Single swaps in a minibinder against a Streptomyces NfeD-like protein

The target is an NfeD-like C-terminal domain-containing protein from Streptomyces.

Target sequence: MTRGMAEWAHGRTGRTVTWPAPDAYVLVDGVLLRMVPEPPGLPPGTPVIVRHDRARRLPVAQEDTGAAAG

Starting binder sequence: SPPIVDFAAGQLINFARLLDETKDPRERASIKEALVEVFQNVKRIYKGLSAEDQADVKRLLREQGNAYLARVVKRLN

The predicted pose of the binder on its target:
């Protein structure tokens, strides 16, 4: 389940839920997942795009700076 | 237990833990907003489970001994 969740989430949009410490919880289509935020320190409620970081073998929540420009 | 049962219960257990660990009002508000979406998703999954799997989800939630999760169990019906 967890391994497949990282692949399932790749490319999807979501939003952060918690302050990172150092990982944040991210909501993606009704599913709560832990991810590494990029950049670090994203506040709760930040729009993100999920990317699977192959080098670190973990999901990354990349800030979606284009969400407001839309 | 079947993976779908563990997933459904685990989603709600994670929220209970986050609420217990989080004191910051902004973060608590964010968690509560996200819970609306997560609970709706879990309830949809739950309603599609067999009676046996539904009972297992409730058992896993009740075993936590958490007042929030006890209320959640009542809302799944």
């Amino acid at each position: 389940m967890t391994r497949g969740m990282a692949e399932w989430a790749h490319g999807r949009t979501g939003r952060t839920v918690t302050w990172p410490a150092p990982d944040a919880y991210v909501l993606v289509d009704g599913v709560l997942l832990r991810m590494v935020p990029e950049p670090p320190g994203l506040p709760p409620g930040t729009p993100v795009i999920v990317r699977h970081d192959r080098a670190r073998r973990l999901p990354v929540a990349q800030e979606d700076t284009g969400a407001a420009a839309g | 237990s079947p993976p779908i049962v563990d997933f459904a219960a685990g989603q709600l257990i994670n929220f209970a833990r986050l609420l217990d660990e989080t004191k910051d009002p902004r973060e608590r508000a964010s968690i509560k907003e996200a819970l609306v979406e997560v609970f709706q998703n879990v309830k949809r999954i739950y309603k599609g489970l067999s009676a046996e799997d539904q009972a297992d989800v409730k058992r896993l939630l009740r075993e936590q001994g958490n007042a929030y999760l006890a209320r959640v169990v009542k809302r799944l019906n």

All structures and binding outcomes described here are computed predictions, not laboratory measurements.

The first step is Ser30Thr, in the binder's second helix, where serine hydrogen-bonds to the backbone of target Val17. The variant is predicted to bind more weakly than its parent, the best design so far, so the starting sequence stays. Threonine rests against target Val17 and Pro44 without the hydrogen bond, perhaps because its added methyl group turns the hydroxyl away.

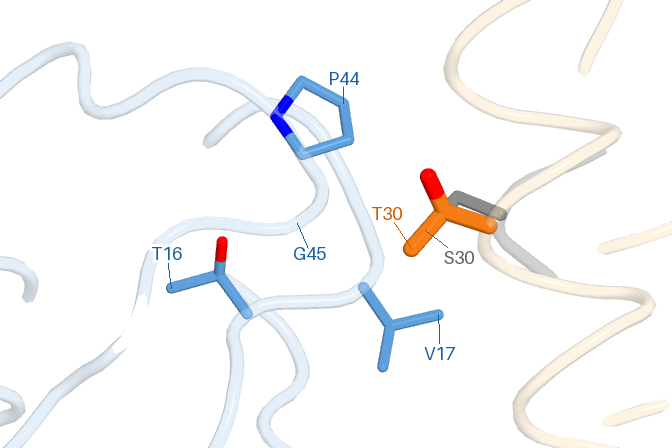
Ser30Thr near target Val17 and Pro44, with the old side chain gray, the new one orange and target residues blue. Dashes in these pictures mark polar contacts in a single prediction; the text follows the consensus of the predictions, so the two can differ.

Glu27Asn changes a second-helix glutamate that touches target Thr18 and Trp19 and hydrogen-bonds to the Trp19 backbone. Predicted binding is much weaker. Asparagine keeps those contacts, but binder Gln11 stops packing against target Leu32, and binder Arg17 loses its hydrogen bond to target Tyr25. The shorter side chain may hold its partners only by shifting the whole binder.

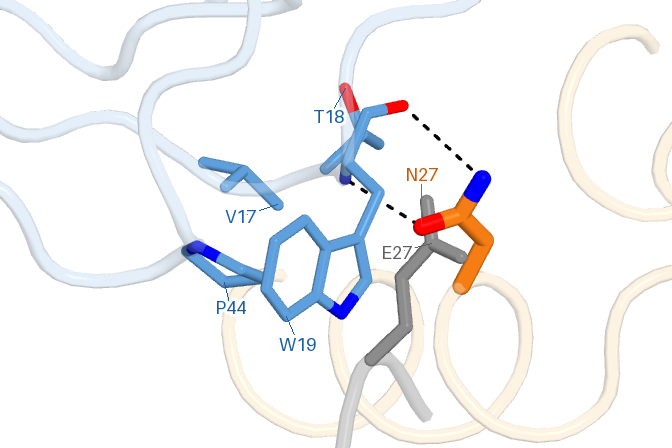
Glu27Asn beside target Thr18 and Trp19.

In the first helix, Gln11Tyr replaces a glutamine that lies against target Val31 and Leu32 and hydrogen-bonds to the Leu32 backbone. This design is predicted to bind much more weakly. Tyrosine retains only the Val31 contact, and binder Arg17 and Asn41 also lose their hydrogen bonds to the target. A bulky ring probably cannot meet the backbone as the slender amide does.

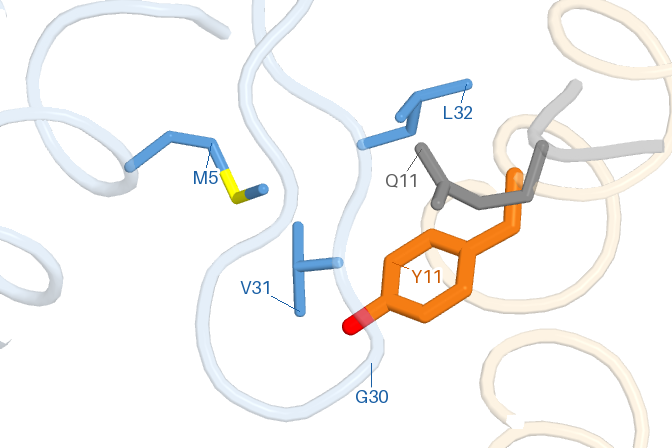
Gln11Tyr with target Val31 and Leu32.

Arg17Met removes the first-helix arginine that hydrogen-bonds to target Tyr25. Predicted binding is about the same, and the parent stays. Methionine makes no lasting contact with the target, which suggests that this hydrogen bond adds little, as is common where water can serve as an alternative partner.

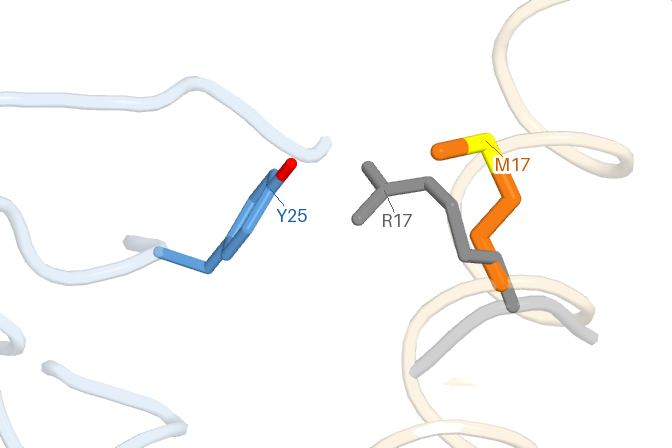
Arg17Met and target Tyr25.

Phe7Val shrinks a first-helix residue whose ring sits against target Met5 and Val31. The result is expected to bind more weakly. Valine holds neither contact, so being hydrophobic is apparently not enough here: the side chain also needs the reach to cover this nonpolar patch.

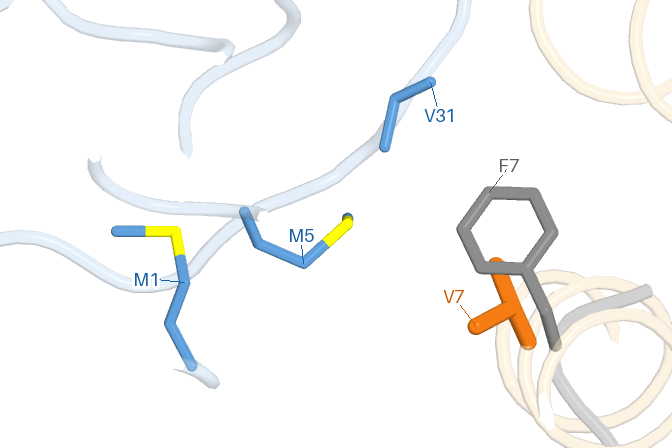
Phe7Val with target Met5 and Val31.

Ala34Thr enlarges a second-helix alanine that touches target Val17. The swap is predicted to weaken binding greatly. Threonine reaches both Val17 and Leu27 of the target, and binder Glu37 gains a contact with target Gly30, while binder Phe15 loses its packing against target Leu32. A branched, partly polar group may wedge into a space suited to a methyl, so added contacts need not mean a better fit.

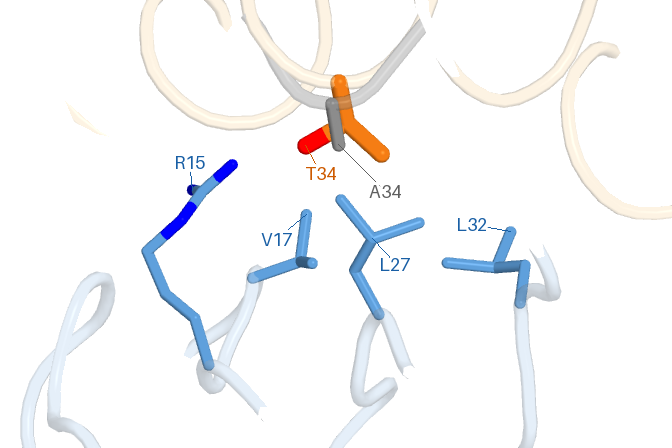
Ala34Thr among target Val17, Leu27 and Leu32.

Gln11Val returns to the glutamine that meets target Val31 and bonds to the Leu32 backbone. The variant is predicted to bind far more weakly. It cannot be placed reliably on the target, so there are no new contacts to read, though valine's lack of a hydrogen-bonding side chain is a plausible cause.

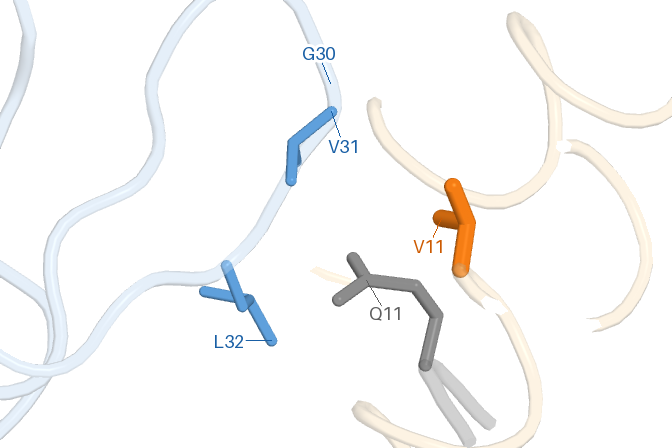
Gln11Val with target Gly30, Val31 and Leu32.

Glu27Asp keeps the charge but shortens the side chain that lies along target Thr18 and Trp19. Modelled binding is much weaker than the parent's. Aspartate only grazes target Trp19 and Pro44, and the bond from binder Arg17 to target Tyr25 disappears. In this parent, the acid seems to need its extra methylene to reach the Trp19 backbone.

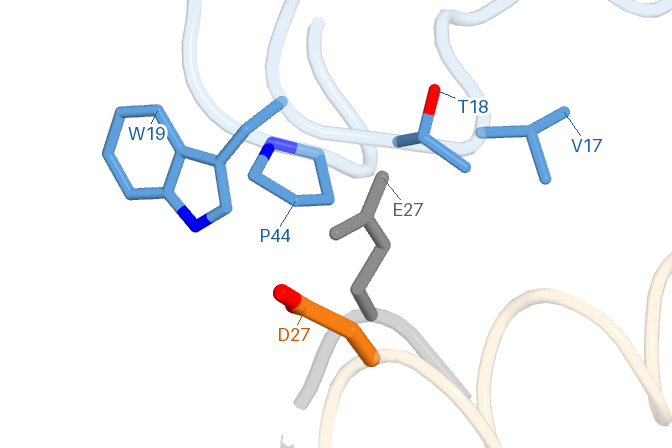
Glu27Asp near target Thr18, Trp19 and Pro44.

Glu37Trp replaces a second-helix glutamate that forms a salt bridge with target Arg15 and touches target Leu27. The prediction is for much weaker binding, and no dependable arrangement of the complex emerges. Tryptophan both removes the negative charge and adds a large rigid ring, and either could be responsible.

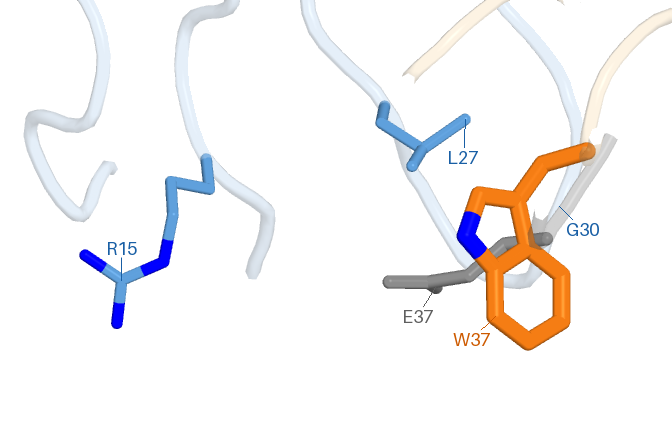
Glu37Trp with target Arg15 and Leu27.

One helical turn further on, Asn41His alters a residue that touches target Gly30 and hydrogen-bonds to its backbone. This variant is predicted to bind more weakly. Histidine stays against Gly30 but makes no hydrogen bond, probably because its ring presents polar atoms at a different distance and angle.

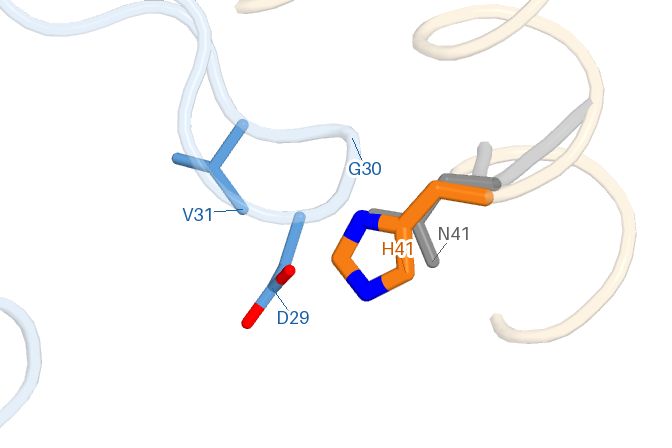
Asn41His beside target Asp29, Gly30 and Val31.

Leu35Gly strips the side chain from a second-helix position that has no consistent contact with the target. The design is predicted to bind more tightly and becomes the parent. Glycine makes no steady contact either, and binder Phe15 eases away from target Leu32, so the contacts do not explain the gain. Glycine usually destabilizes helices, which makes this a poor basis for a general rule.

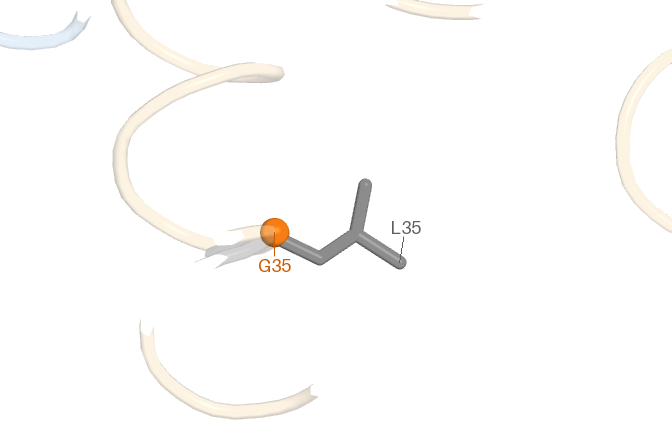
Leu35Gly, with no target residue close enough to be drawn.

With Gly35 in place, Glu27Phe puts an aromatic ring where glutamate touches target Thr18 and bonds to the Trp19 backbone. Predicted binding is weaker than that of the new parent. Phenylalanine leans on Trp19 alone, and binder Ile31 leaves target Val17 and Thr18, although binder Phe15 regains target Leu32. The ring cannot supply the hydrogen bond and may push this target loop away.

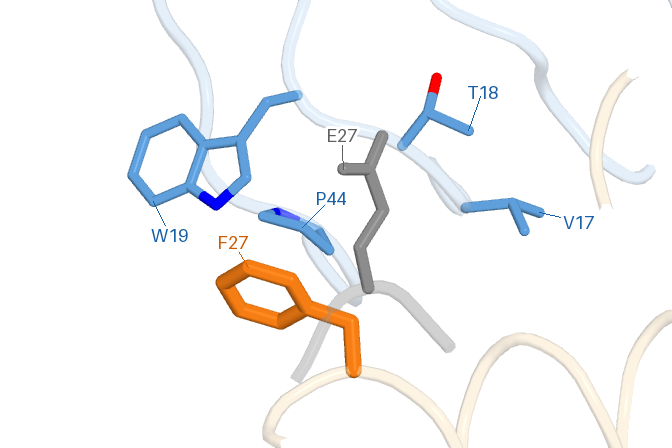
Glu27Phe with target Val17, Thr18 and Trp19.

Gln11Val is now made in the Gly35 parent, where glutamine still touches target Val31 and bonds to the Leu32 backbone. Again the variant is predicted to bind much more weakly. Valine just brushes target Gly30 and Val31, and binder Phe7 loses Val31. Binder Phe15 and Val38 move against target Leu32, but this nonpolar contact apparently cannot replace the glutamine's reach and hydrogen bond.

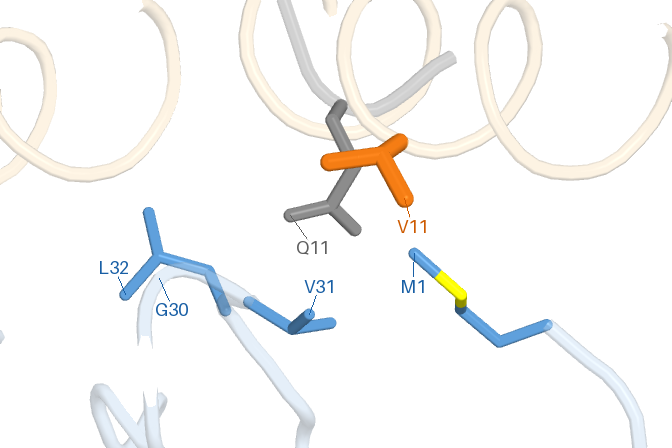
Gln11Val near target Gly30, Val31 and Leu32.

Arg26Asp reverses the charge of a second-helix residue with no persistent target partner. Predicted binding hardly changes, and the swap is not kept. Aspartate finds no partner either, so charge at this position seems to matter little.

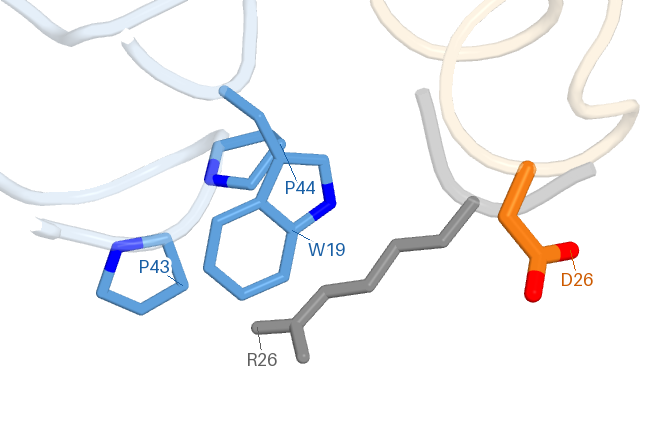
Arg26Asp with target Trp19, Pro43 and Pro44.

Ser30Val removes the hydroxyl that bonds to the backbone of target Val17. The variant is predicted to bind about as tightly as the parent, which stays. Valine touches target Val17 and Pro44, and binder Glu27 also reaches Pro44. Nonpolar packing may repay the lost bond, whereas threonine brought an unpaired hydroxyl to the same spot, though the two swaps were made in different parents.

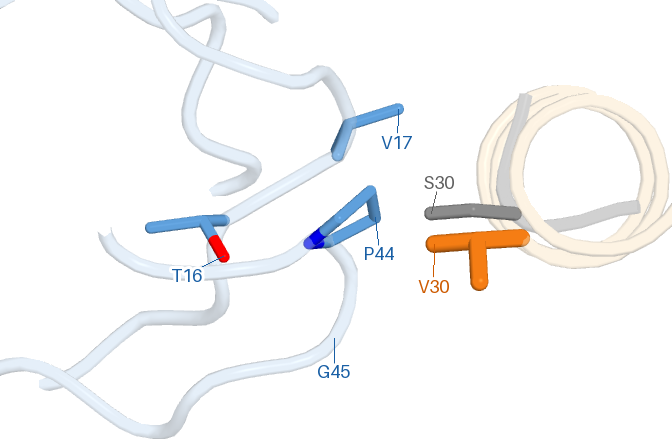
Ser30Val beside target Val17 and Pro44.

Asn41Phe exchanges the amide bonded to the backbone of target Gly30 for a nonpolar ring. Binding is computed to be weaker. Phenylalanine contacts target Gly30 and Val31, while binder Gln11 loses its packing against target Leu32. Both rings tried here give up the hydrogen bond, which points to that bond as asparagine's likely contribution.

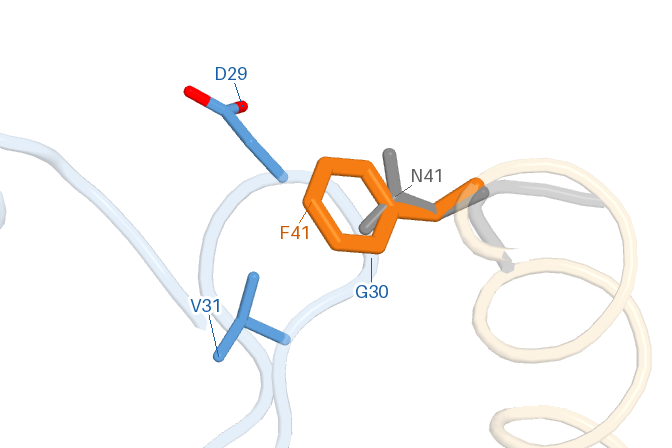
Asn41Phe with target Gly30 and Val31.

Phe15Ile changes a first-helix residue that, in this parent, only skims target Leu32. The variant is predicted to bind more tightly and takes over as parent, carrying Gly35 with it. Isoleucine settles against Leu32, and binder Glu27 gains a contact with target Pro44. The compact aliphatic side chain probably fits beside leucine better than the flat ring does.

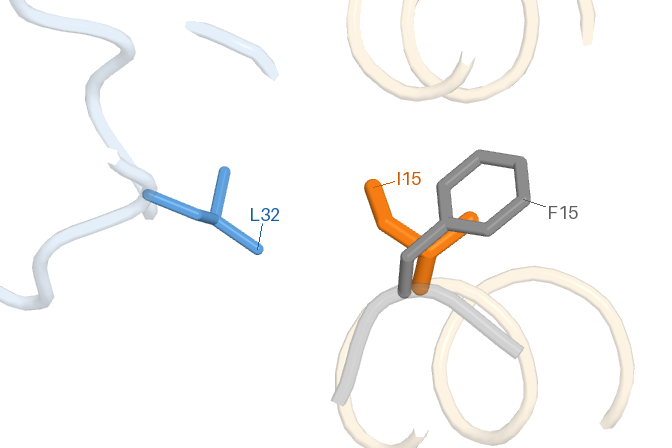
Phe15Ile and target Leu32.

Glu27Asp is repeated in this parent, where glutamate touches target Thr18, Trp19 and Pro44 and bonds to the Trp19 backbone. This time predicted binding is essentially unchanged, and glutamate is retained. Aspartate forms a hydrogen bond to Trp19, while binder Ile31 loses target Val17. The two swaps adopted since the earlier attempt may seat the binder so that the shorter acid can reach a partner.

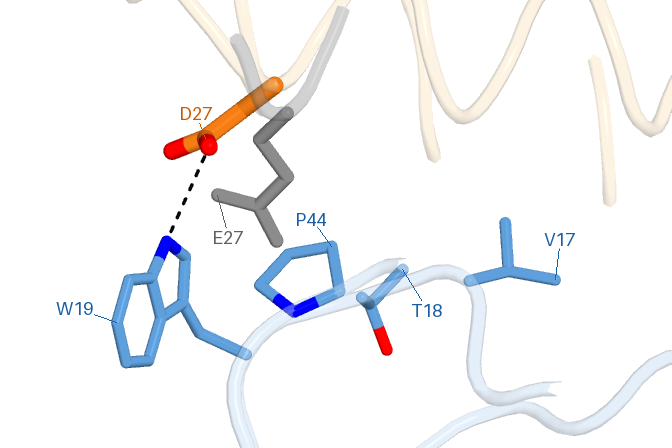
Glu27Asp with target Val17, Thr18, Trp19 and Pro44.

Leu18Lys introduces a charge where a first-helix leucine lies against target Thr18 and Tyr25. Predicted binding stays level, so the parent is unchanged. Lysine keeps both contacts, presumably through the hydrocarbon part of its side chain. Binder Asn14 now touches Tyr25, perhaps offsetting the loss of binder Arg17's bond to that residue and of binder Glu27's contact with target Pro44.

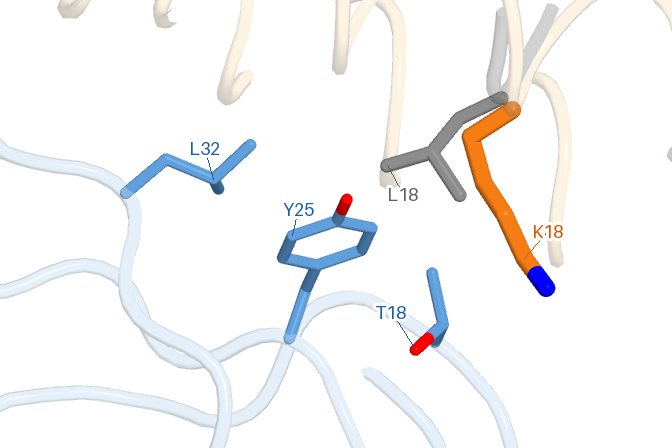
Leu18Lys beside target Thr18 and Tyr25.

The best design of the series carries Phe15Ile and Leu35Gly. It is predicted to bind much more tightly than the start, with a confidently modelled interface.

Final binder sequence: SPPIVDFAAGQLINIARLLDETKDPRERASIKEAGVEVFQNVKRIYKGLSAEDQADVKRLLREQGNAYLARVVKRLN

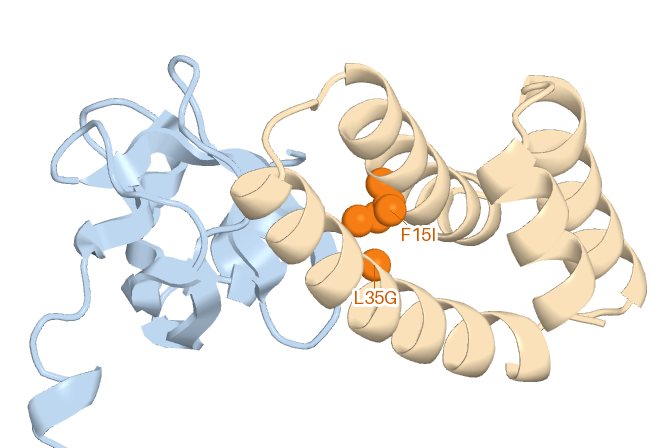
The whole final complex, with the target pale blue, the binder pale orange and the side chains that differ from the start as orange spheres.

The predictions favor a binder whose polar side chains meet the target's backbone: Gln11 at target Leu32, Asn41 at target Gly30 and Glu27 at target Trp19. They also favor binder Glu37 opposite the positive charge of target Arg15. Around these, they prefer nonpolar groups of matched size, with a large Phe7 against target Met5 and Val31, a compact Ile15 against target Leu32 and a small Ala34 against target Val17. Binder Ile31 covers target Val17 and Thr18 but is never varied, and Gly35 is favored for reasons the contacts do not reveal.

There is more latitude at binder positions 17, 18 and 26, each of which tolerates the one swap tried, and position 30 accepts serine or valine. The predictions argue against rings at binder positions 11, 27, 37 and 41, valine at 7 or 11, and threonine at 30 or 34. Shortening Glu27 is also risky, since asparagine fares badly and aspartate is tolerated only in the parent that has both Ile15 and Gly35.